# Shaping a minibinder for a YbhB/YbcL family protein

The target is a Raf kinase inhibitor-like protein of the YbhB/YbcL family.

Target sequence: MAPDEQRDASDEFALRSPAFDDGTEIPRQYGYTKQNRSPPLEISGVPADAASLALVMDDPDAMKPAGKVWDHWVVWNIDPDTTDIADGDVPAGAVEGTNSYGSRGYGGPNPPDGEHTYRFALYALDTELDLEPGATKAHLERFIDGHVVAETRLTGTYAP

Its site is mostly loops, offering aromatic rings, prolines and exposed backbone. Our 63-residue binder meets it with two helices and a short tail.

Starting binder: QSEEERRRFVEEAERVMQELNQLLDELLEAAAGIMSKEERQEARQRFNERLTEFMYSLRVYPY

The first helix faces target Trp70 and the loop around Tyr101, the second passes target Tyr32 and Asn110, and the tail reaches target Pro112. All structures and binding effects here are computed, not measured. Each candidate carries edits to the parent, the best binder so far.

## 1. Positions 18, 22 and 62

Problem: True or false: p.Gln18Asp, p.Gln22Arg and p.Pro62Ile make a weaker binder.

Solution: True, predicted binding is far weaker. Binder Gln18 and Gln22 hydrogen-bond to the backbone of target Ser100 and Gly102, while binder Pro62 rests against target Trp70. Aspartate is shorter than glutamine and lacks its hydrogen-bond donor, which may matter, but no reliable pose emerges. The starting design remains the parent.

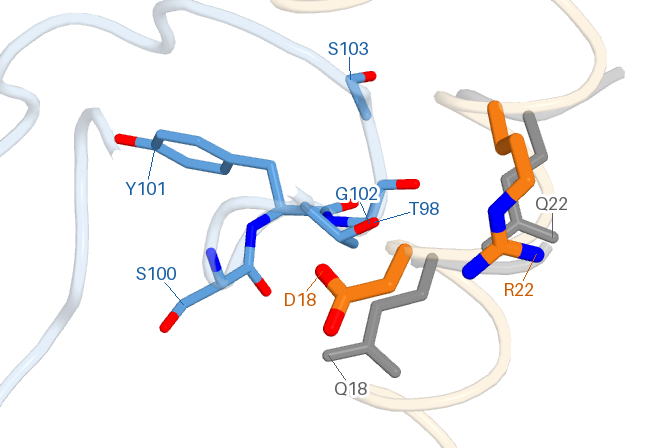
Edits p.Gln18Asp and p.Gln22Arg overlaid on the parent's pose near target Ser100 and Gly102, with old side chains gray, new ones orange and target residues blue. Only one of the repeated predictions is pictured each time, with dashes for its possible hydrogen bonds; the discussion ignores those that don't recur across predictions.

## 2. Positions 21, 22 and 51

Problem: By your best estimate, do p.Asn21Leu, p.Gln22Ile and p.Leu51Phe strengthen, weaken or preserve binding?

Solution: They weaken it greatly, by this estimate. Binder Asn21 hydrogen-bonds to target Tyr32 and the Tyr101 backbone, and binder Leu51 grazes the same Tyr32. Hydrocarbon side chains at 21 and 22 cannot replace the amides' bonds, perhaps explaining why the candidate has no convincing placement.

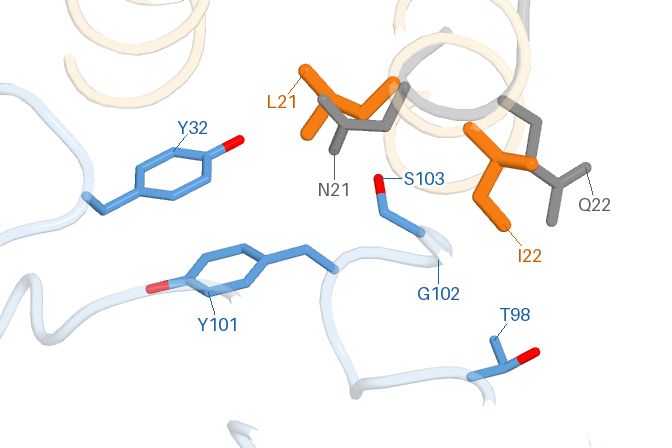
Edits p.Asn21Leu and p.Gln22Ile overlaid near target Tyr32, Tyr101 and Gly102.

## 3. Positions 17, 25 and 52

Problem: Is binding lower or higher after p.Met17Tyr, p.Asp25Ser and p.Thr52Leu?

Solution: Much lower, as modelled. Binder residue 17 gives up target Trp70 and hydrogen-bonds to target Tyr32, which binder Asn21 stops doing. Residue 25 switches its bond from target Ser103 to the Arg104 backbone, and 52 trades its bond with target Asn110 for packing against Tyr32. A salt bridge forms with target Arg104 while one with Lys68 breaks. The gains apparently fail to repay the losses.

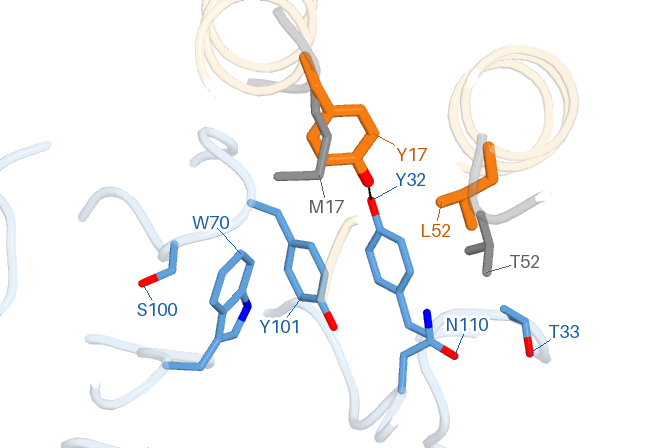
Edits p.Met17Tyr and p.Thr52Leu with target Tyr32, Trp70 and Asn110.

## 4. Positions 14, 17 and 21

Problem: Would you expect p.Glu14Arg, p.Met17Gln and p.Asn21Gln to loosen the binder's hold?

Solution: Yes, the predicted hold loosens sharply, leaving no trustworthy pose. Binder Glu14 forms a salt bridge with target Lys68, which arginine could repel. Glutamine may also be too polar to replace methionine against target Trp70 and Tyr101, and too long for binder position 21.

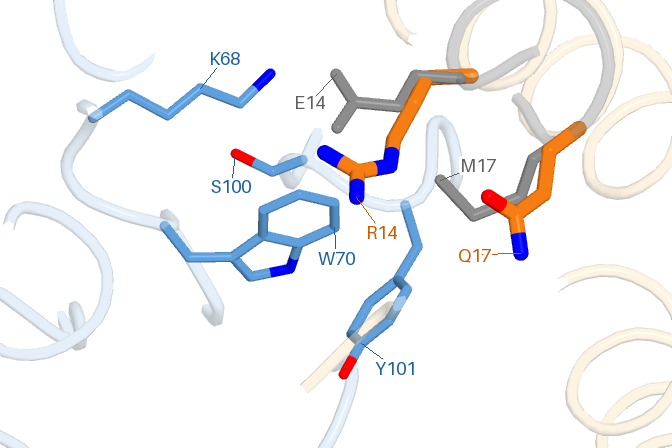
Edits p.Glu14Arg and p.Met17Gln overlaid near target Lys68, Trp70 and Tyr101.

## 5. Positions 44, 48 and 51

Problem: True or false: p.Arg44Leu, p.Asn48Asp and p.Leu51Phe weaken binding.

Solution: True, computed binding is much weaker, and the pose is uncertain. Binder Arg44 and Leu51 only brush the target, whereas Asn48 hydrogen-bonds to both backbone and side chain of target Tyr32. Aspartate keeps the shape but loses the donor and adds a charge, a plausible cost.

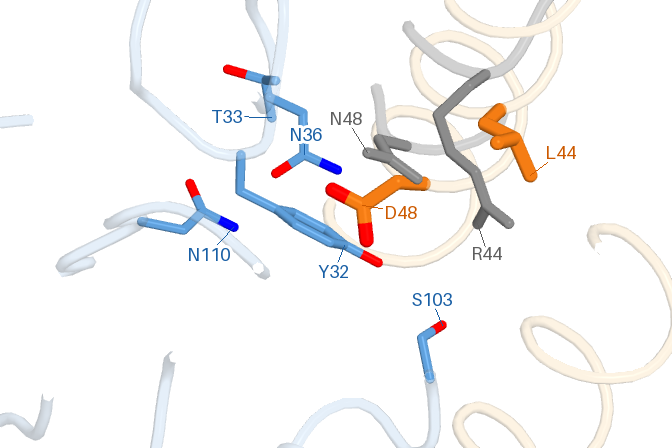
Edits p.Asn48Asp and p.Arg44Leu overlaid near target Tyr32 and Ser103.

## 6. Positions 14, 18 and 43

Problem: Would you estimate that p.Glu14Trp, p.Gln18Arg and p.Ala43Val strengthen, weaken or preserve binding?

Solution: They strengthen it, by this estimate, and this candidate becomes the parent. Binder Trp14 forfeits the salt bridge but lies against target Ala66, Lys68 and Trp70. Binder Arg18 loses the bond to target Ser100 while staying against Tyr101 and Gly102, and position 43 has no lasting contact either way. The broad indole ring may bury more nonpolar surface, though no edit is tested alone.

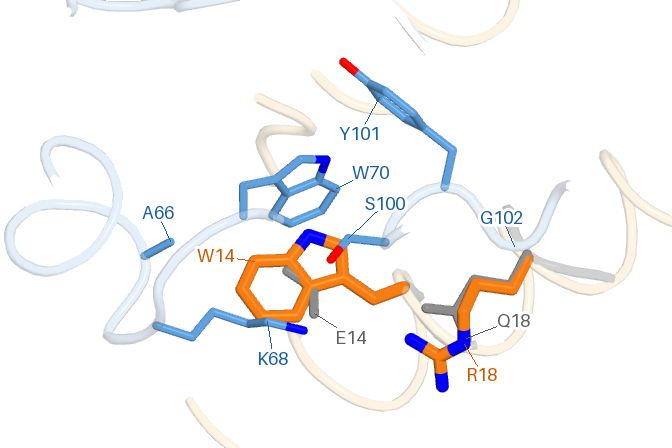
Edits p.Gln18Arg and p.Glu14Trp with target Ala66, Lys68, Trp70 and Tyr101.

## 7. Positions 21, 25 and 45

Problem: Is binding lower or higher after p.Asn21Asp, p.Asp25Arg and p.Gln45His?

Solution: Far lower, in the prediction, with no dependable pose. Binder Asp25 hydrogen-bonds to target Ser103, and binder Gln45 leans on target Lys34. Reversing the charge at 25 while removing the donor at 21 could unfasten the first helix.

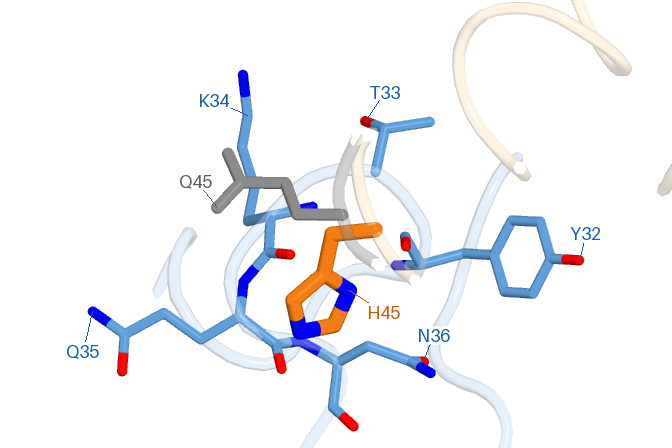
Edit p.Gln45His overlaid near target Thr33 and Lys34.

## 8. Positions 49, 56 and 61

Problem: Would you expect p.Glu49Arg, p.Tyr56Gln and p.Tyr61Gln to loosen the hold?

Solution: Yes, the modelled hold loosens greatly. Both binder tyrosines pack against target Pro112, but of their replacements only Gln61 does. Binder residue 49 now merely skims target Thr33, and binder Asn48 loses a bond to target Tyr32. Aromatic faces stack well on proline, so their removal probably contributes.

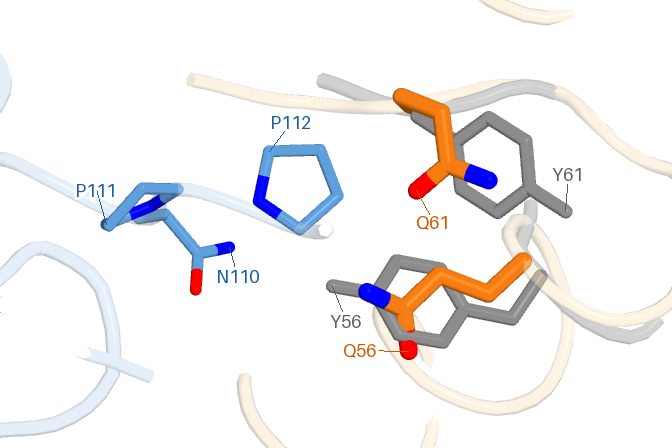
Edits p.Tyr61Gln and p.Tyr56Gln with target Pro111 and Pro112.

## 9. Positions 17, 22 and 25

Problem: True or false: p.Met17Leu, p.Gln22Asp and p.Asp25Glu make a weaker binder.

Solution: True, it is predicted to be far weaker and cannot be placed reliably. Branched leucine may fit target Trp70 and Tyr101 less well than flexible methionine. Aspartate cannot donate a hydrogen bond to target Gly102, and glutamate may overreach target Ser103.

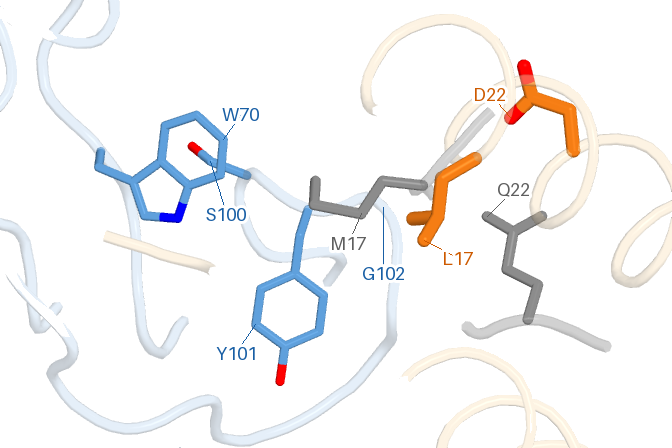
Edits p.Met17Leu and p.Gln22Asp with target Trp70, Tyr101 and Gly102.

## 10. Positions 1, 22 and 62

Problem: What is your best estimate: do p.Gln1Met, p.Gln22Arg and p.Pro62Ile strengthen, weaken or preserve binding?

Solution: They strengthen predicted binding, and all carry forward into the new parent. Binder Ile62 touches target Trp70 and Tyr101, as proline does. Binder Arg22 only grazes target Gly102, losing the bond, and position 1 stays outside the interface. These contacts do not explain the gain. Candidate 1 shares the edits at 22 and 62, which casts suspicion on its Asp18, although its parent differs.

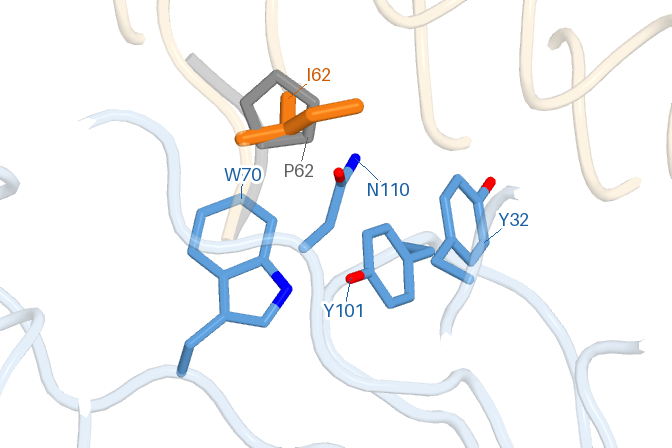
Edit p.Pro62Ile with target Trp70 and Tyr101.

## 11. Positions 25, 49 and 51

Problem: Is binding lower or higher after p.Asp25Asn, p.Glu49Asn and p.Leu51Gly?

Solution: Lower, as computed, and the binder sits differently. Its residues 25 and 51 part from target Ser103 and Tyr32, while 49 moves from target Thr33 to Pro112. Glycine's flexibility may destabilize the second helix.

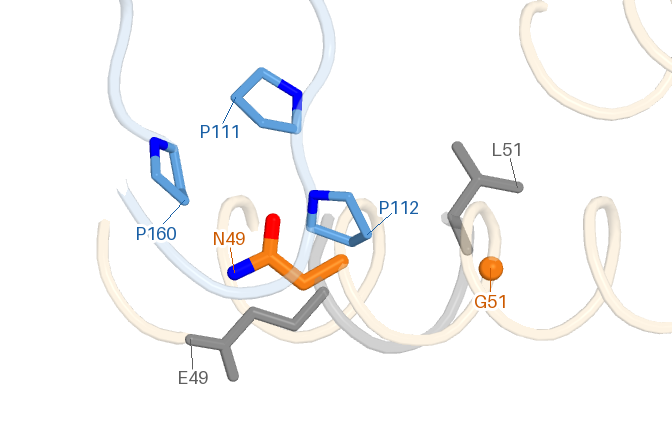
Edits p.Glu49Asn and p.Leu51Gly near target Pro111 and Pro112, with the parent overlaid on the candidate's pose.

## 12. Positions 18, 25 and 48

Problem: Would you expect p.Arg18Gly, p.Asp25Trp and p.Asn48Trp to loosen the hold?

Solution: Yes, the predicted hold is far looser, with no credible pose. Glycine removes a positive charge near target Lys68, but also the side chain covering target Tyr101 and Gly102. The tryptophans probably crowd places where small polar residues bond to target Ser103 and Tyr32.

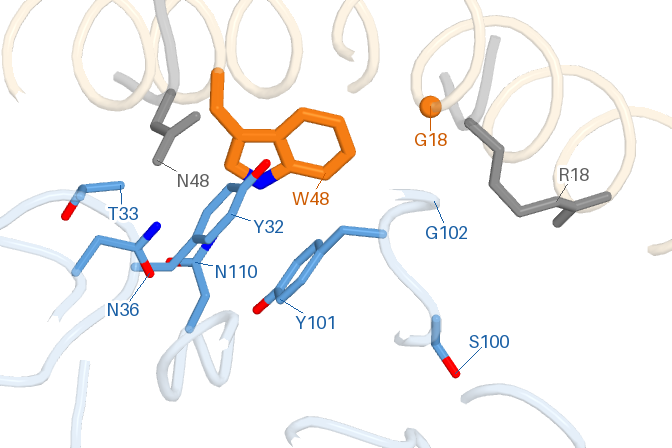
Edits p.Asn48Trp and p.Arg18Gly overlaid near target Tyr32 and Tyr101.

## 13. Positions 22, 44 and 63

Problem: True or false: p.Arg22Phe, p.Arg44Glu and p.Tyr63His weaken binding.

Solution: True, modelled binding falls steeply, and the pose changes. Binder Tyr63 nestles among target Ala62, Pro65, Ala66, Trp70, Pro112 and His116, its backbone bonding to target His72 and Asn110. Binder His63 and Phe22 keep no stable contact, although Glu44 gains a salt bridge with target Lys34. Smaller, more polar histidine probably fails to anchor the tail.

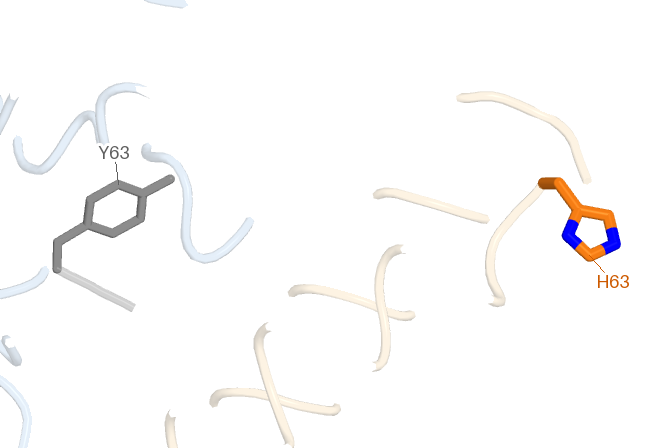
Edit p.Tyr63His with the parent overlaid on the candidate's pose and no target residue near enough to draw.

## 14. Positions 18, 44 and 45

Problem: Could you estimate whether p.Arg18Lys, p.Arg44Tyr and p.Gln45Arg strengthen, weaken or preserve binding?

Solution: They weaken it severely, by this estimate. Arginine at 45 could repel target Lys34, where glutamine rests, and lysine at 18 lacks arginine's flat end for covering target Tyr101. Without a reliable pose, both ideas remain conjecture.

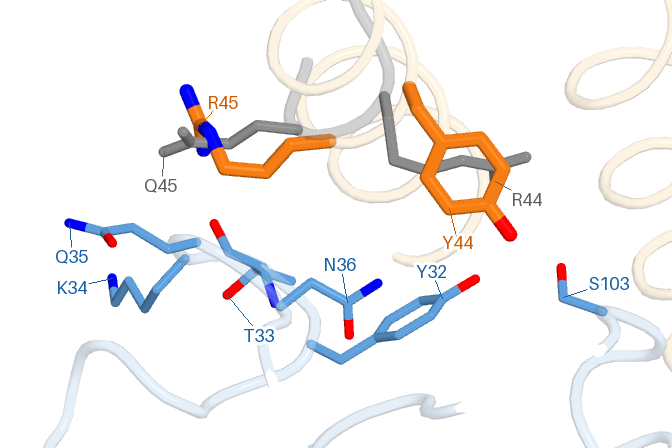
Edits p.Gln45Arg and p.Arg44Tyr overlaid near target Tyr32, Lys34 and Asn36.

## 15. Positions 25, 45 and 49

Problem: Is binding lower or higher after p.Asp25Gln, p.Gln45Met and p.Glu49Phe?

Solution: Predicted binding is much lower, and the placement is unresolved. Hydrophobic residues at 45 and 49 may suit the polar target residues Lys34 and Thr33 poorly, while a longer residue 25 may miss target Ser103.

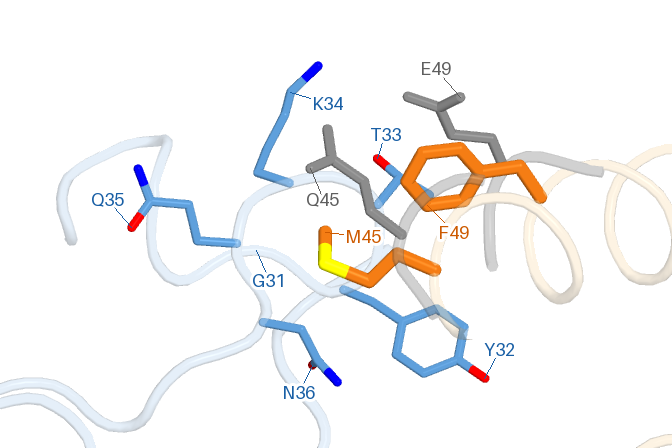
Edits p.Gln45Met and p.Glu49Phe overlaid near target Thr33 and Lys34.

## 16. Positions 14, 52 and 61

Problem: Would you expect p.Trp14Tyr, p.Thr52Gln and p.Tyr61Val to loosen the hold?

Solution: Yes, the computed hold loosens drastically, and no clear pose emerges. Smaller side chains at 14 and 61 probably cover less of target Trp70 and Pro112. Glutamine may be too long to reproduce threonine's bond to target Asn110.

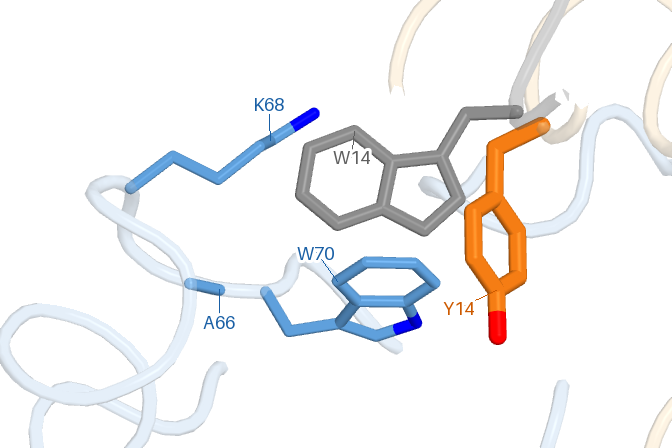
Edit p.Trp14Tyr overlaid near target Ala66, Lys68 and Trp70.

## 17. Positions 14, 18 and 51

Problem: True or false: p.Trp14Leu, p.Arg18Tyr and p.Leu51Tyr make a weaker binder.

Solution: True, predicted binding is far weaker. Binder Tyr18 retains arginine's packing, and Tyr51 gains packing against target Tyr32 and Tyr101, plus a bond to the latter's backbone. But the pose shifts: binder Leu14 and Met17 leave target Trp70, and binder Asn21 loses its bond to target Tyr32. Extra bulk at 51 and less at 14 may tilt the binder.

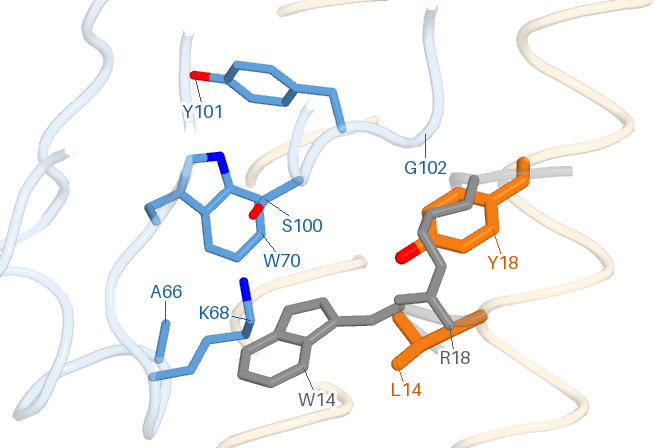
Edits p.Arg18Tyr and p.Trp14Leu with target Trp70, Tyr101 and Gly102.

## What this target wants

The best design is candidate 10, predicted to bind far better than the start. It carries p.Gln1Met, p.Glu14Trp, p.Gln18Arg, p.Gln22Arg, p.Ala43Val and p.Pro62Ile.

Final binder: MSEEERRRFVEEAWRVMRELNRLLDELLEAAAGIMSKEERQEVRQRFNERLTEFMYSLRVYIY

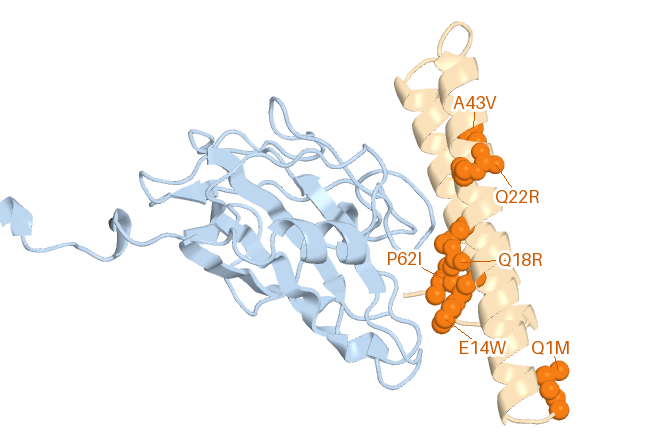
The final complex, with the target pale blue, the binder pale orange and side chains differing from the start as orange spheres.

The predictions favor nonpolar cover for target Trp70 from binder Trp14, Met17 and Ile62, with binder Arg18 against target Tyr101. They also favor binder Tyr56 and Tyr61 against target Pro112, and binder Tyr63 in its pocket. Along the target's loops, they prefer short hydrogen-bonding side chains: binder Asn21, Asp25, Asn48 and Thr52.

Because edits come in groups, each preference is an inference. With that caution, the predictions argue against shrinking the binder's aromatics, enlarging its short polar residues, removing donors at 21 and 48, putting aspartate at 18 or glycine in a helix, and placing positive or hydrophobic side chains at 45 and 49.